Q: What surface of the target does the binder cover?

A: The target is an ASCH domain-containing protein from the Microgenomates group, possibly a single domain of it. The covered surface takes in a helical region, exposed strands, and loops rich in aromatic and aliphatic side chains. Every structure here is computed, and each effect reflects a model's rating of the interface rather than a measurement.

Q: These are the starting sequences.
Target: MNKIPVLPQKFPYNEMLLRGQRQFETRNWSWSYRGSILLYTSSTNVRSVCQGYGYDPKEYPHQMIVAKAVLTDVRVLTKKEIALAFRQLNPGISNMEVSDYIRYGIMEDRIFPADLGFFFAELTRIKPAEVDYPRGAINMFWLRGSAAKTFLK
Binder, an 87-residue minibinder: SREQLKKAVKSQYLWRMEETVGFPKDGLENKLKKVEKEQKEFEKKEKKNKKEIKKKEDNPDVEYFSEGDLMEEMFDVTIEVLKELLK

This is the structural model for those sequences.
Amino acid sequence: MNKIPVLPQKFPYNEMLLRGQRQFETRNWSWSYRGSILLYTSSTNVRSVCQGYGYDPKEYPHQMIVAKAVLTDVRVLTKKEIALAFRQLNPGISNMEVSDYIRYGIMEDRIFPADLGFFFAELTRIKPAEVDYPRGAINMFWLRGSAAKTFLK
Amino acid sequence: SREQLKKAVKSQYLWRMEETVGFPKDGLENKLKKVEKEQKEFEKKEKKNKKEIKKKEDNPDVEYFSEGDLMEEMFDVTIEVLKELLK
Repeated sequence: MNKIPVLPQKFPYNEMLLRGQRQFETRNWSWSYRGSILLYTSSTNVRSVCQGYGYDPKEYPHQMIVAKAVLTDVRVLTKKEIALAFRQLNPGISNMEVSDYIRYGIMEDRIFPADLGFFFAELTRIKPAEVDYPRGAINMFWLRGSAAKTFLK
Repeated sequence: SREQLKKAVKSQYLWRMEETVGFPKDGLENKLKKVEKEQKEFEKKEKKNKKEIKKKEDNPDVEYFSEGDLMEEMFDVTIEVLKELLK
């Protein structure tokens, strides 16, 4: 069965990956899958990040698949990667606040000790494509059949 | 693998315990209680979520995937690591 997973994310995170402003995606769960993957931008915007980087959400596709890639690795982030990701997700935050987060914050509100980093190769912008994705759902899903064939190499 | 994930999670707790002023072993006990509580709440929420996903009209070209199955492994590994560290 030909199928390809679709990883949803809020705006502007996929655009930031495409522009090199982010080097990996983060989740609080691990996954054994490796291979072709589609990146989907949901209807939700992260306003602080948009403001910090100067993104106007109205200028970009939402509720659409916007990129394809090869998921090459999923692993626990290093200390340096945690600091980098935290800074990238909180534009304008000082190095002192990042250091405090490293030292204290992970144990306070997080269920798990660290984020898992999702690493991609062959990351490619594609013509935005619609998919019948349930309103209000932010889960991953698989495309199969004819829909998946459109994105297979 | 699960063993590689467990080793990585344990390593993260160990180096943070060394670098975090004021994170004593008592903090690990409180964390374990919190994680176990969150696991129970997650299990209730995930049962409801899976039921709702199953009710929705399926697009034959889309197979929904519950991230909850992946989260379940993270809960199990995290609890196991915390219990080992508290020995």
How do they meet?

A: The binder's first helix lies against target Val76, Ile102 and Pro113, and its second touches Ile111. Its short strand pairs with the target's at Trp142, and its third helix covers target Trp29 and Phe112. Each design is compared with the parent sequence, the best binder sequence so far.

Q: What does L5F+I53K+E63Q+L70M do?

A: The design ranks lower. On the binder's strand, Gln63 loses the salt bridges that Glu63 makes with target Lys3 and Arg144, along with the backbone pairing to Trp142. Binder Phe5 and Met70 add packing, while Lys53 has no lasting contact. The disturbed strand is a plausible cause, though no swap is isolated.

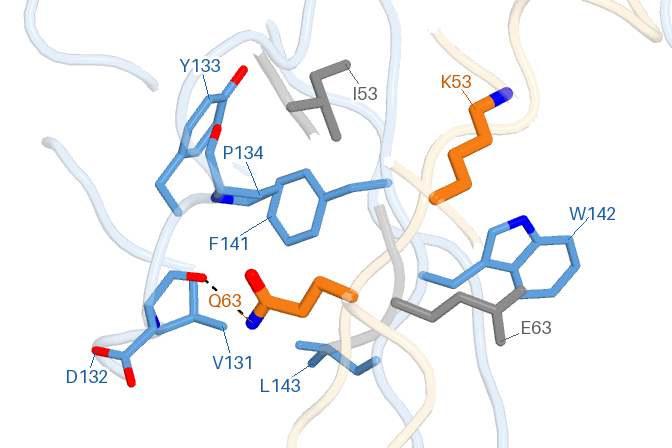
E63Q and I53K are shown with target Pro134, Trp142 and Leu143, with old side chains gray, new ones orange and target residues blue. The close-ups each come from a single predicted structure, whose polar contacts are dashed; the text counts only contacts that most of the models share.

Q: And M74D, in the third helix?

A: Predicted binding is weaker. Binder Met74 rests on target Trp29, Phe112 and Leu116, whereas Asp74 hydrogen-bonds to Ser30. Binder Met71 and Phe75 also leave Phe112. Polar bonds apparently cannot repay the loss of a flexible hydrophobic side chain in this greasy patch.

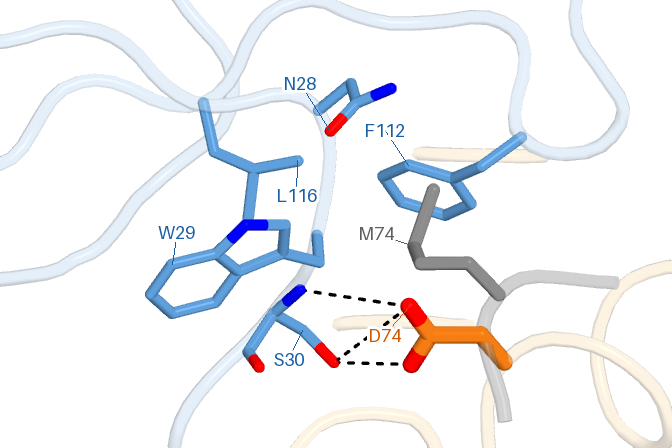
M74D is shown with target Trp29, Ser30, Phe112 and Leu116.

Q: What about L70G, a turn earlier?

A: It is a better predicted binder, and becomes the parent sequence. Leucine's packing on target Trp29 and Trp31 goes, but the Gly70 backbone hydrogen-bonds to target Ser30, and binder Phe65 reaches Trp31. Glycine usually destabilizes a helix, yet here the missing side chain probably lets the backbone approach the target's loop.

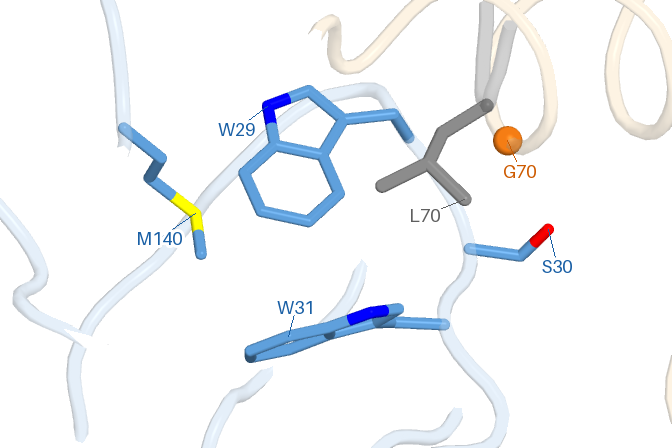
L70G is shown with target Trp29, Ser30 and Trp31.

Q: How does R16V+K56Y+E67V+F75V fare?

A: The combination is computed to be unfavorable. Binder Val16 cannot make arginine's hydrogen bonds to the backbone of target Ile102 and Pro113, and Val75 falls short of target Ile111 and Phe112, which phenylalanine covers. Binder Tyr56 gains target Pro134, and Val67 adds Asn139 and Met140. The losses seem to outweigh the gains, but the blame cannot be divided.

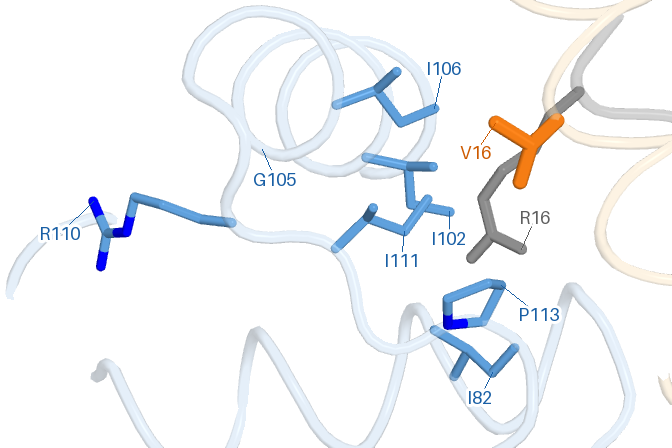
R16V is shown with target Ile102, Ile106 and Pro113.

Q: What happens with E67D?

A: This design ranks below the parent sequence. The shorter acid still lies against target Trp29, so the local contacts offer little explanation. Farther away, binder Tyr13, Arg16 and Lys31 lose touch with target Ile106.

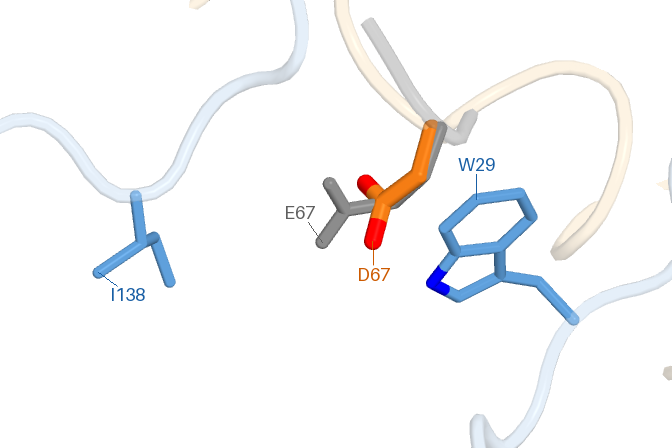
E67D is shown with target Trp29 and Ile138.

Q: And K31E, in the second helix?

A: The swap makes a poorer predicted binder. Binder Lys31 donates hydrogen bonds to the backbone of target Ile106 and Arg110, around the end of a helix. Glutamate only grazes target Ile111. Exposed carbonyl oxygens suit a positive donor and would be expected to repel an acid.

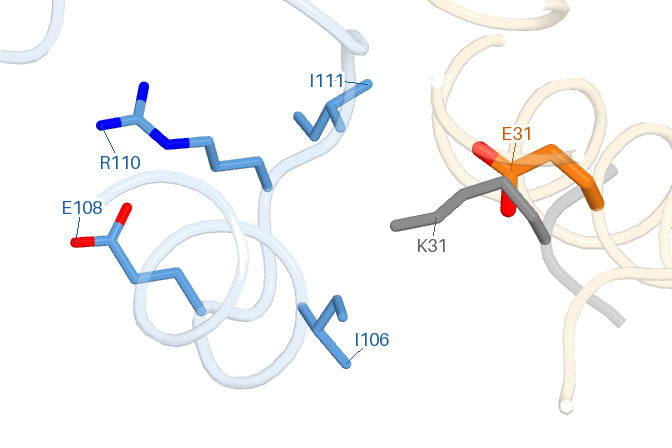
K31E is shown with target Ile106, Arg110 and Ile111.

Q: What comes of Y13F+E36K+Y64E+F65I?

A: Predicted binding weakens. Binder Phe13 keeps target Pro113 but loses Ile106, and Lys36 stays clear of the target. Binder Glu64 trades ring packing on target Tyr133 for hydrogen bonds to it and Asn139, while Ile65 exchanges target Trp31 for Phe141. Nearby, binder Glu63 loses its salt bridge to target Lys3. No single swap can be held responsible from this design.

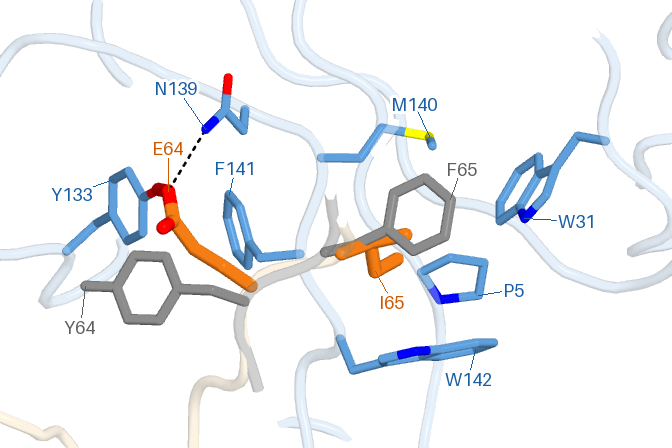
F65I and Y64E are shown with target Tyr133, Asn139, Met140 and Phe141.

Q: What is the effect of E63M?

A: It is computed to be unfavorable. Binder Met63 keeps the backbone pairing with target Trp142 and the packing on Trp142 and Arg144, but cannot form salt bridges to Lys3 and Arg144. With the strand still in place, this suggests that the negative charge itself matters.

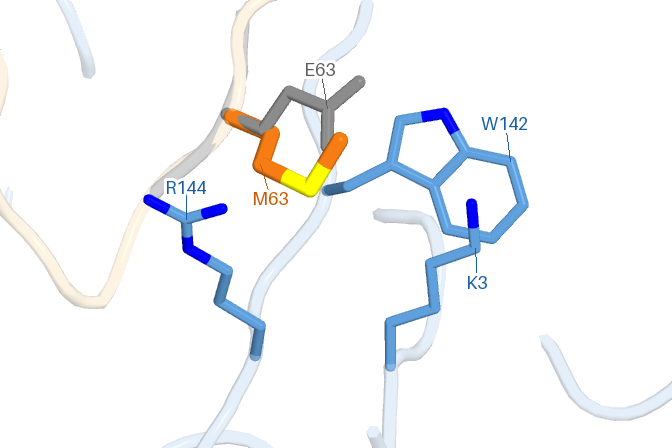
E63M is shown with target Lys3, Trp142 and Arg144.

Q: And M74Y?

A: The design ranks far lower. Binder Tyr74 keeps target Trp29 and Leu116 and hydrogen-bonds to Asp115, but loses Phe112. The binder shifts, with its Val9 and Gln12 leaving target Pro113. The rigid ring probably cannot fit where methionine bends into place.

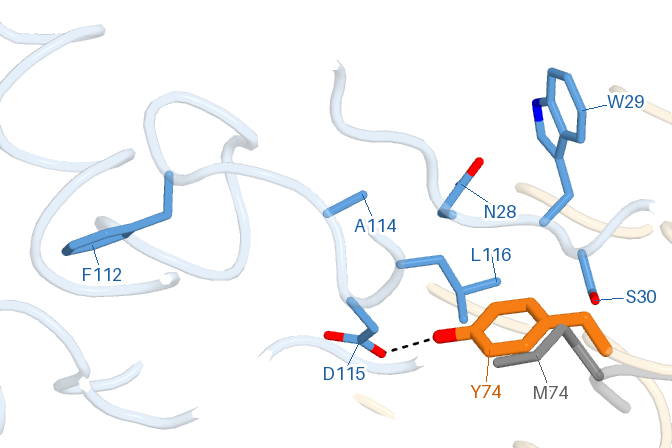
M74Y is shown with target Trp29, Phe112, Asp115 and Leu116.

Q: How does K31I compare?

A: Its predicted binding is weaker. Binder Ile31 rests on target Met107 but has no side-chain donor for the backbone of Ile106 and Arg110. Hydrophobic contact appears to be a poor substitute for those hydrogen bonds.

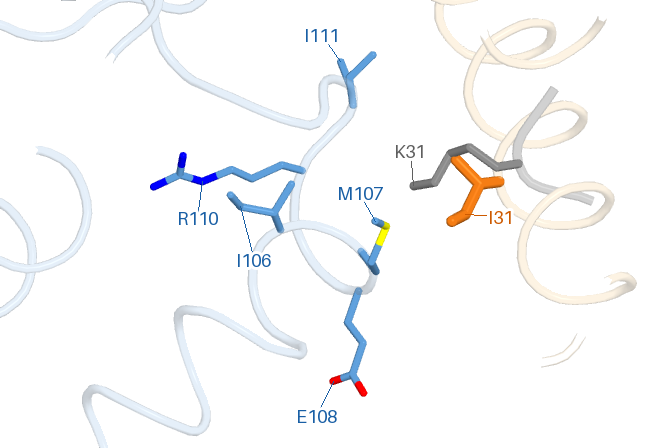
K31I is shown with target Ile106, Met107 and Arg110.

Q: What about F65I alone?

A: This swap is computed to be favorable and is carried forward with L70G. Binder Ile65 keeps phenylalanine's contacts with target Trp31, Met140 and Trp142, including the backbone pairing to Met140, and adds Phe141. A beta-branched side chain likes an extended backbone, which may suit this spot just past the strand. The earlier setback with F65I therefore probably comes from its companions.

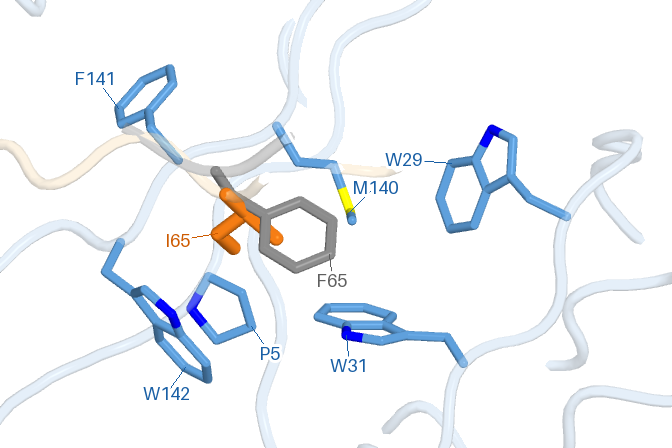
F65I is shown with target Trp31, Met140, Phe141 and Trp142.

Q: And E63Y?

A: It is a far poorer predicted binder. Binder Tyr63 merely brushes target Trp142, Leu143 and Arg144, and the salt bridges and the backbone pairing with Trp142 disappear. Beyond removing the charge, the bulky ring seems to pry the strands apart.

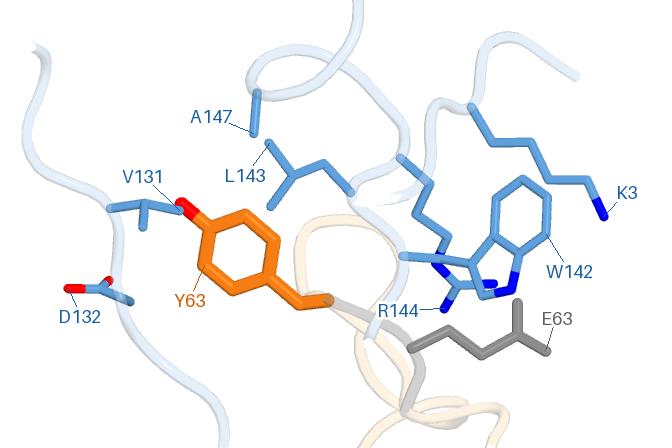
E63Y is shown with target Lys3, Trp142 and Arg144.

Q: What does K31R do?

A: The design ranks lower. In this parent sequence, binder Lys31 bonds to the backbone of target Met107 and Arg110, while arginine holds only Arg110. The charge is unchanged, so lysine's compact tip probably fits between these carbonyls better than a flat guanidinium.

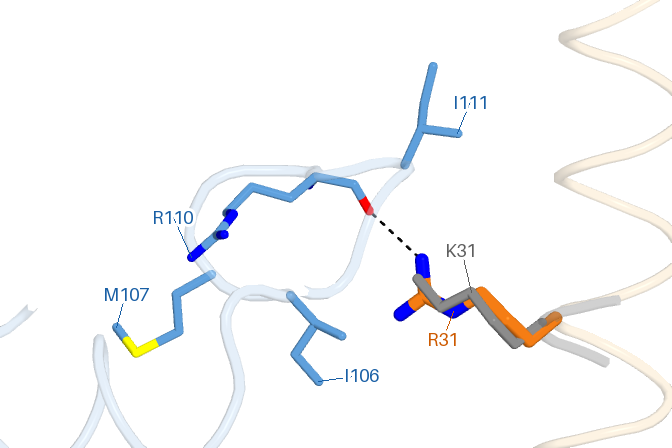
K31R is shown with target Met107 and Arg110.

Q: And R16K, in the first helix?

A: Predicted binding is much weaker. Binder Lys16 lies against target Ile102 and Ile106 but lacks arginine's hydrogen bond to the Pro113 backbone. Binder Gly70 also loses its bond to target Ser30. Arginine's reach and broad hydrogen-bonding head may matter more than charge alone.

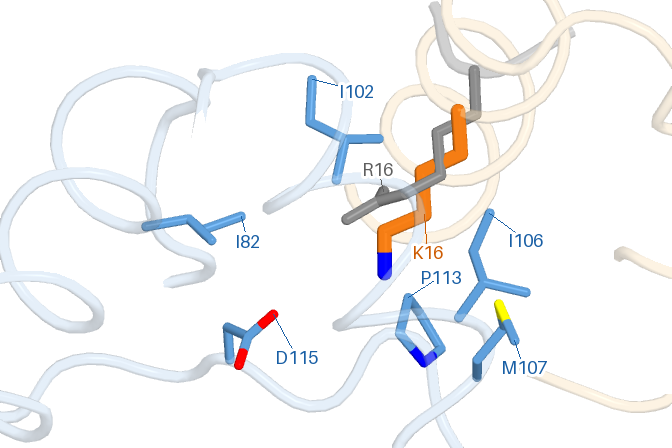
R16K is shown with target Ile102, Ile106 and Pro113.

Q: What about R16W?

A: It makes a poorer predicted binder. Binder Trp16 settles on target Met107 without bonding to the Pro113 backbone, and binder Phe23 loses Met107. Despite the hydrophobic surroundings, a large ring does not seem to replace arginine.

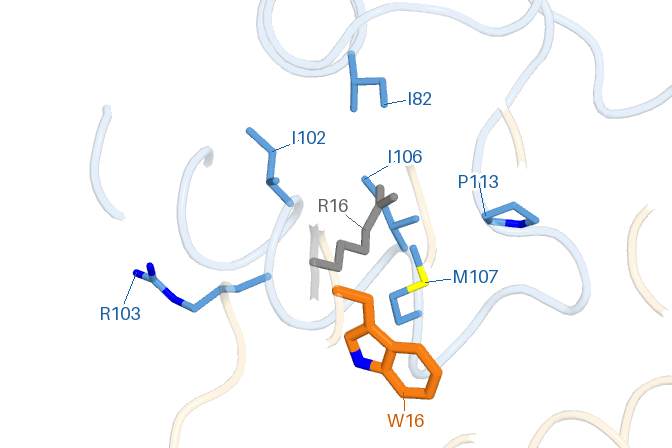
R16W is shown with target Met107 and Pro113.

Q: How does T20Y+Y64F+E67V+M71Y fare?

A: The design ranks higher and becomes the parent sequence. Where threonine only skims target Arg103, binder Tyr20 packs against Arg103 and Tyr104 and bonds to Arg103 through its own backbone. Binder Tyr71 gives up target Phe112 but hydrogen-bonds to Asn28 while staying on Trp29. Binder Phe64 and Val67 keep their contacts with target Pro134 and Trp29, respectively. The new tyrosines are plausible contributors, but the credit belongs to the set.

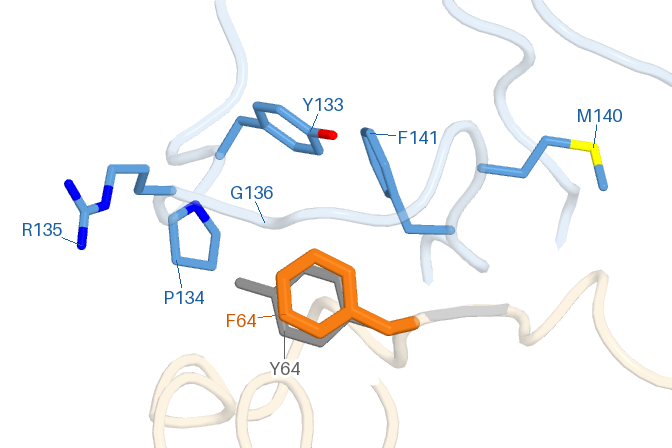
Y64F is shown with target Tyr133, Pro134 and Phe141.

Q: What does R16K do in this parent sequence?

A: It is computed to be unfavorable. Binder Lys16 keeps contact with target Met107 and the bond to the Pro113 backbone, but drops the bond to Ile102. Arginine can bridge these carbonyls, which lysine apparently cannot. The penalty is milder than before, perhaps because the Pro113 bond survives.

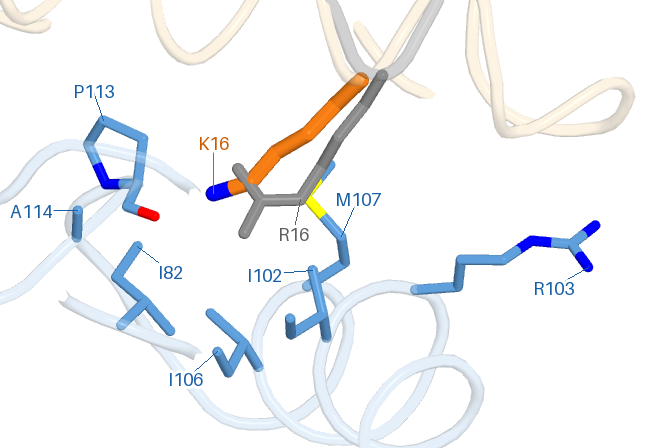
R16K is shown with target Ile102, Met107 and Pro113.

Q: And A8Y+R16Q+E19Y+E73K?

A: This design ranks far lower, and the prediction finds no reliable placement for it, so its contacts are unknown. In the parent sequence, binder Ala8 sits against target Val76, Arg16 bonds to the target backbone, Glu19 pairs with target Lys79, and Glu73 bonds to target Ser30. Crowding and lost polar anchors could both contribute.

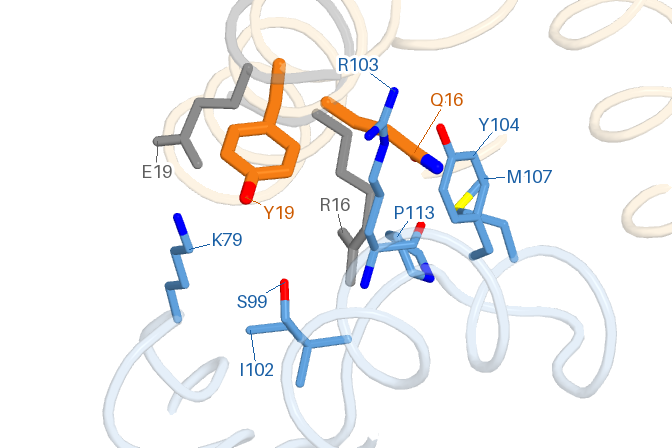
R16Q and E19Y, laid onto the parent sequence's pose, are shown with target Lys79, Ile102 and Pro113.

Q: Which design is best overall?

A: The one carrying T20Y+Y64F+F65I+E67V+L70G+M71Y. It is a far better predicted binder than the starting sequence, and its interface is modelled with confidence.
Final binder: SREQLKKAVKSQYLWRMEEYVGFPKDGLENKLKKVEKEQKEFEKKEKKNKKEIKKKEDNPDVEFISVGDGYEEMFDVTIEVLKELLK

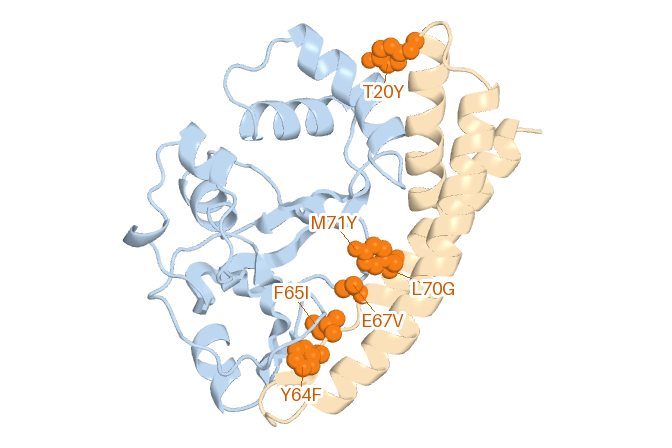
The whole final complex is shown with the target pale blue, the binder pale orange, and side chains that differ from the start as orange spheres.

Q: What does this target want from a binder?

A: The predictions favor precise polar anchors around hydrophobic packing. On the binder, Arg16 and Lys31 donate hydrogen bonds to the target's backbone, and even exchanging one basic residue for the other ranks lower. Position 63 favors glutamate, facing target Arg144 on a strand paired with Trp142.

Binder position 65 favors isoleucine against target Met140, Phe141 and Trp142. Position 70 favors glycine, whose backbone reaches target Ser30, and position 74 favors flexible methionine among target Trp29, Phe112 and Leu116. Binder Tyr20, Phe64, Val67 and Tyr71 are supported only as a group.

The predictions argue against replacing those polar anchors with hydrophobic residues, putting an acid at binder position 31 or 74, shortening Glu67 to aspartate, and forcing a bulky ring into position 16, 63 or 74.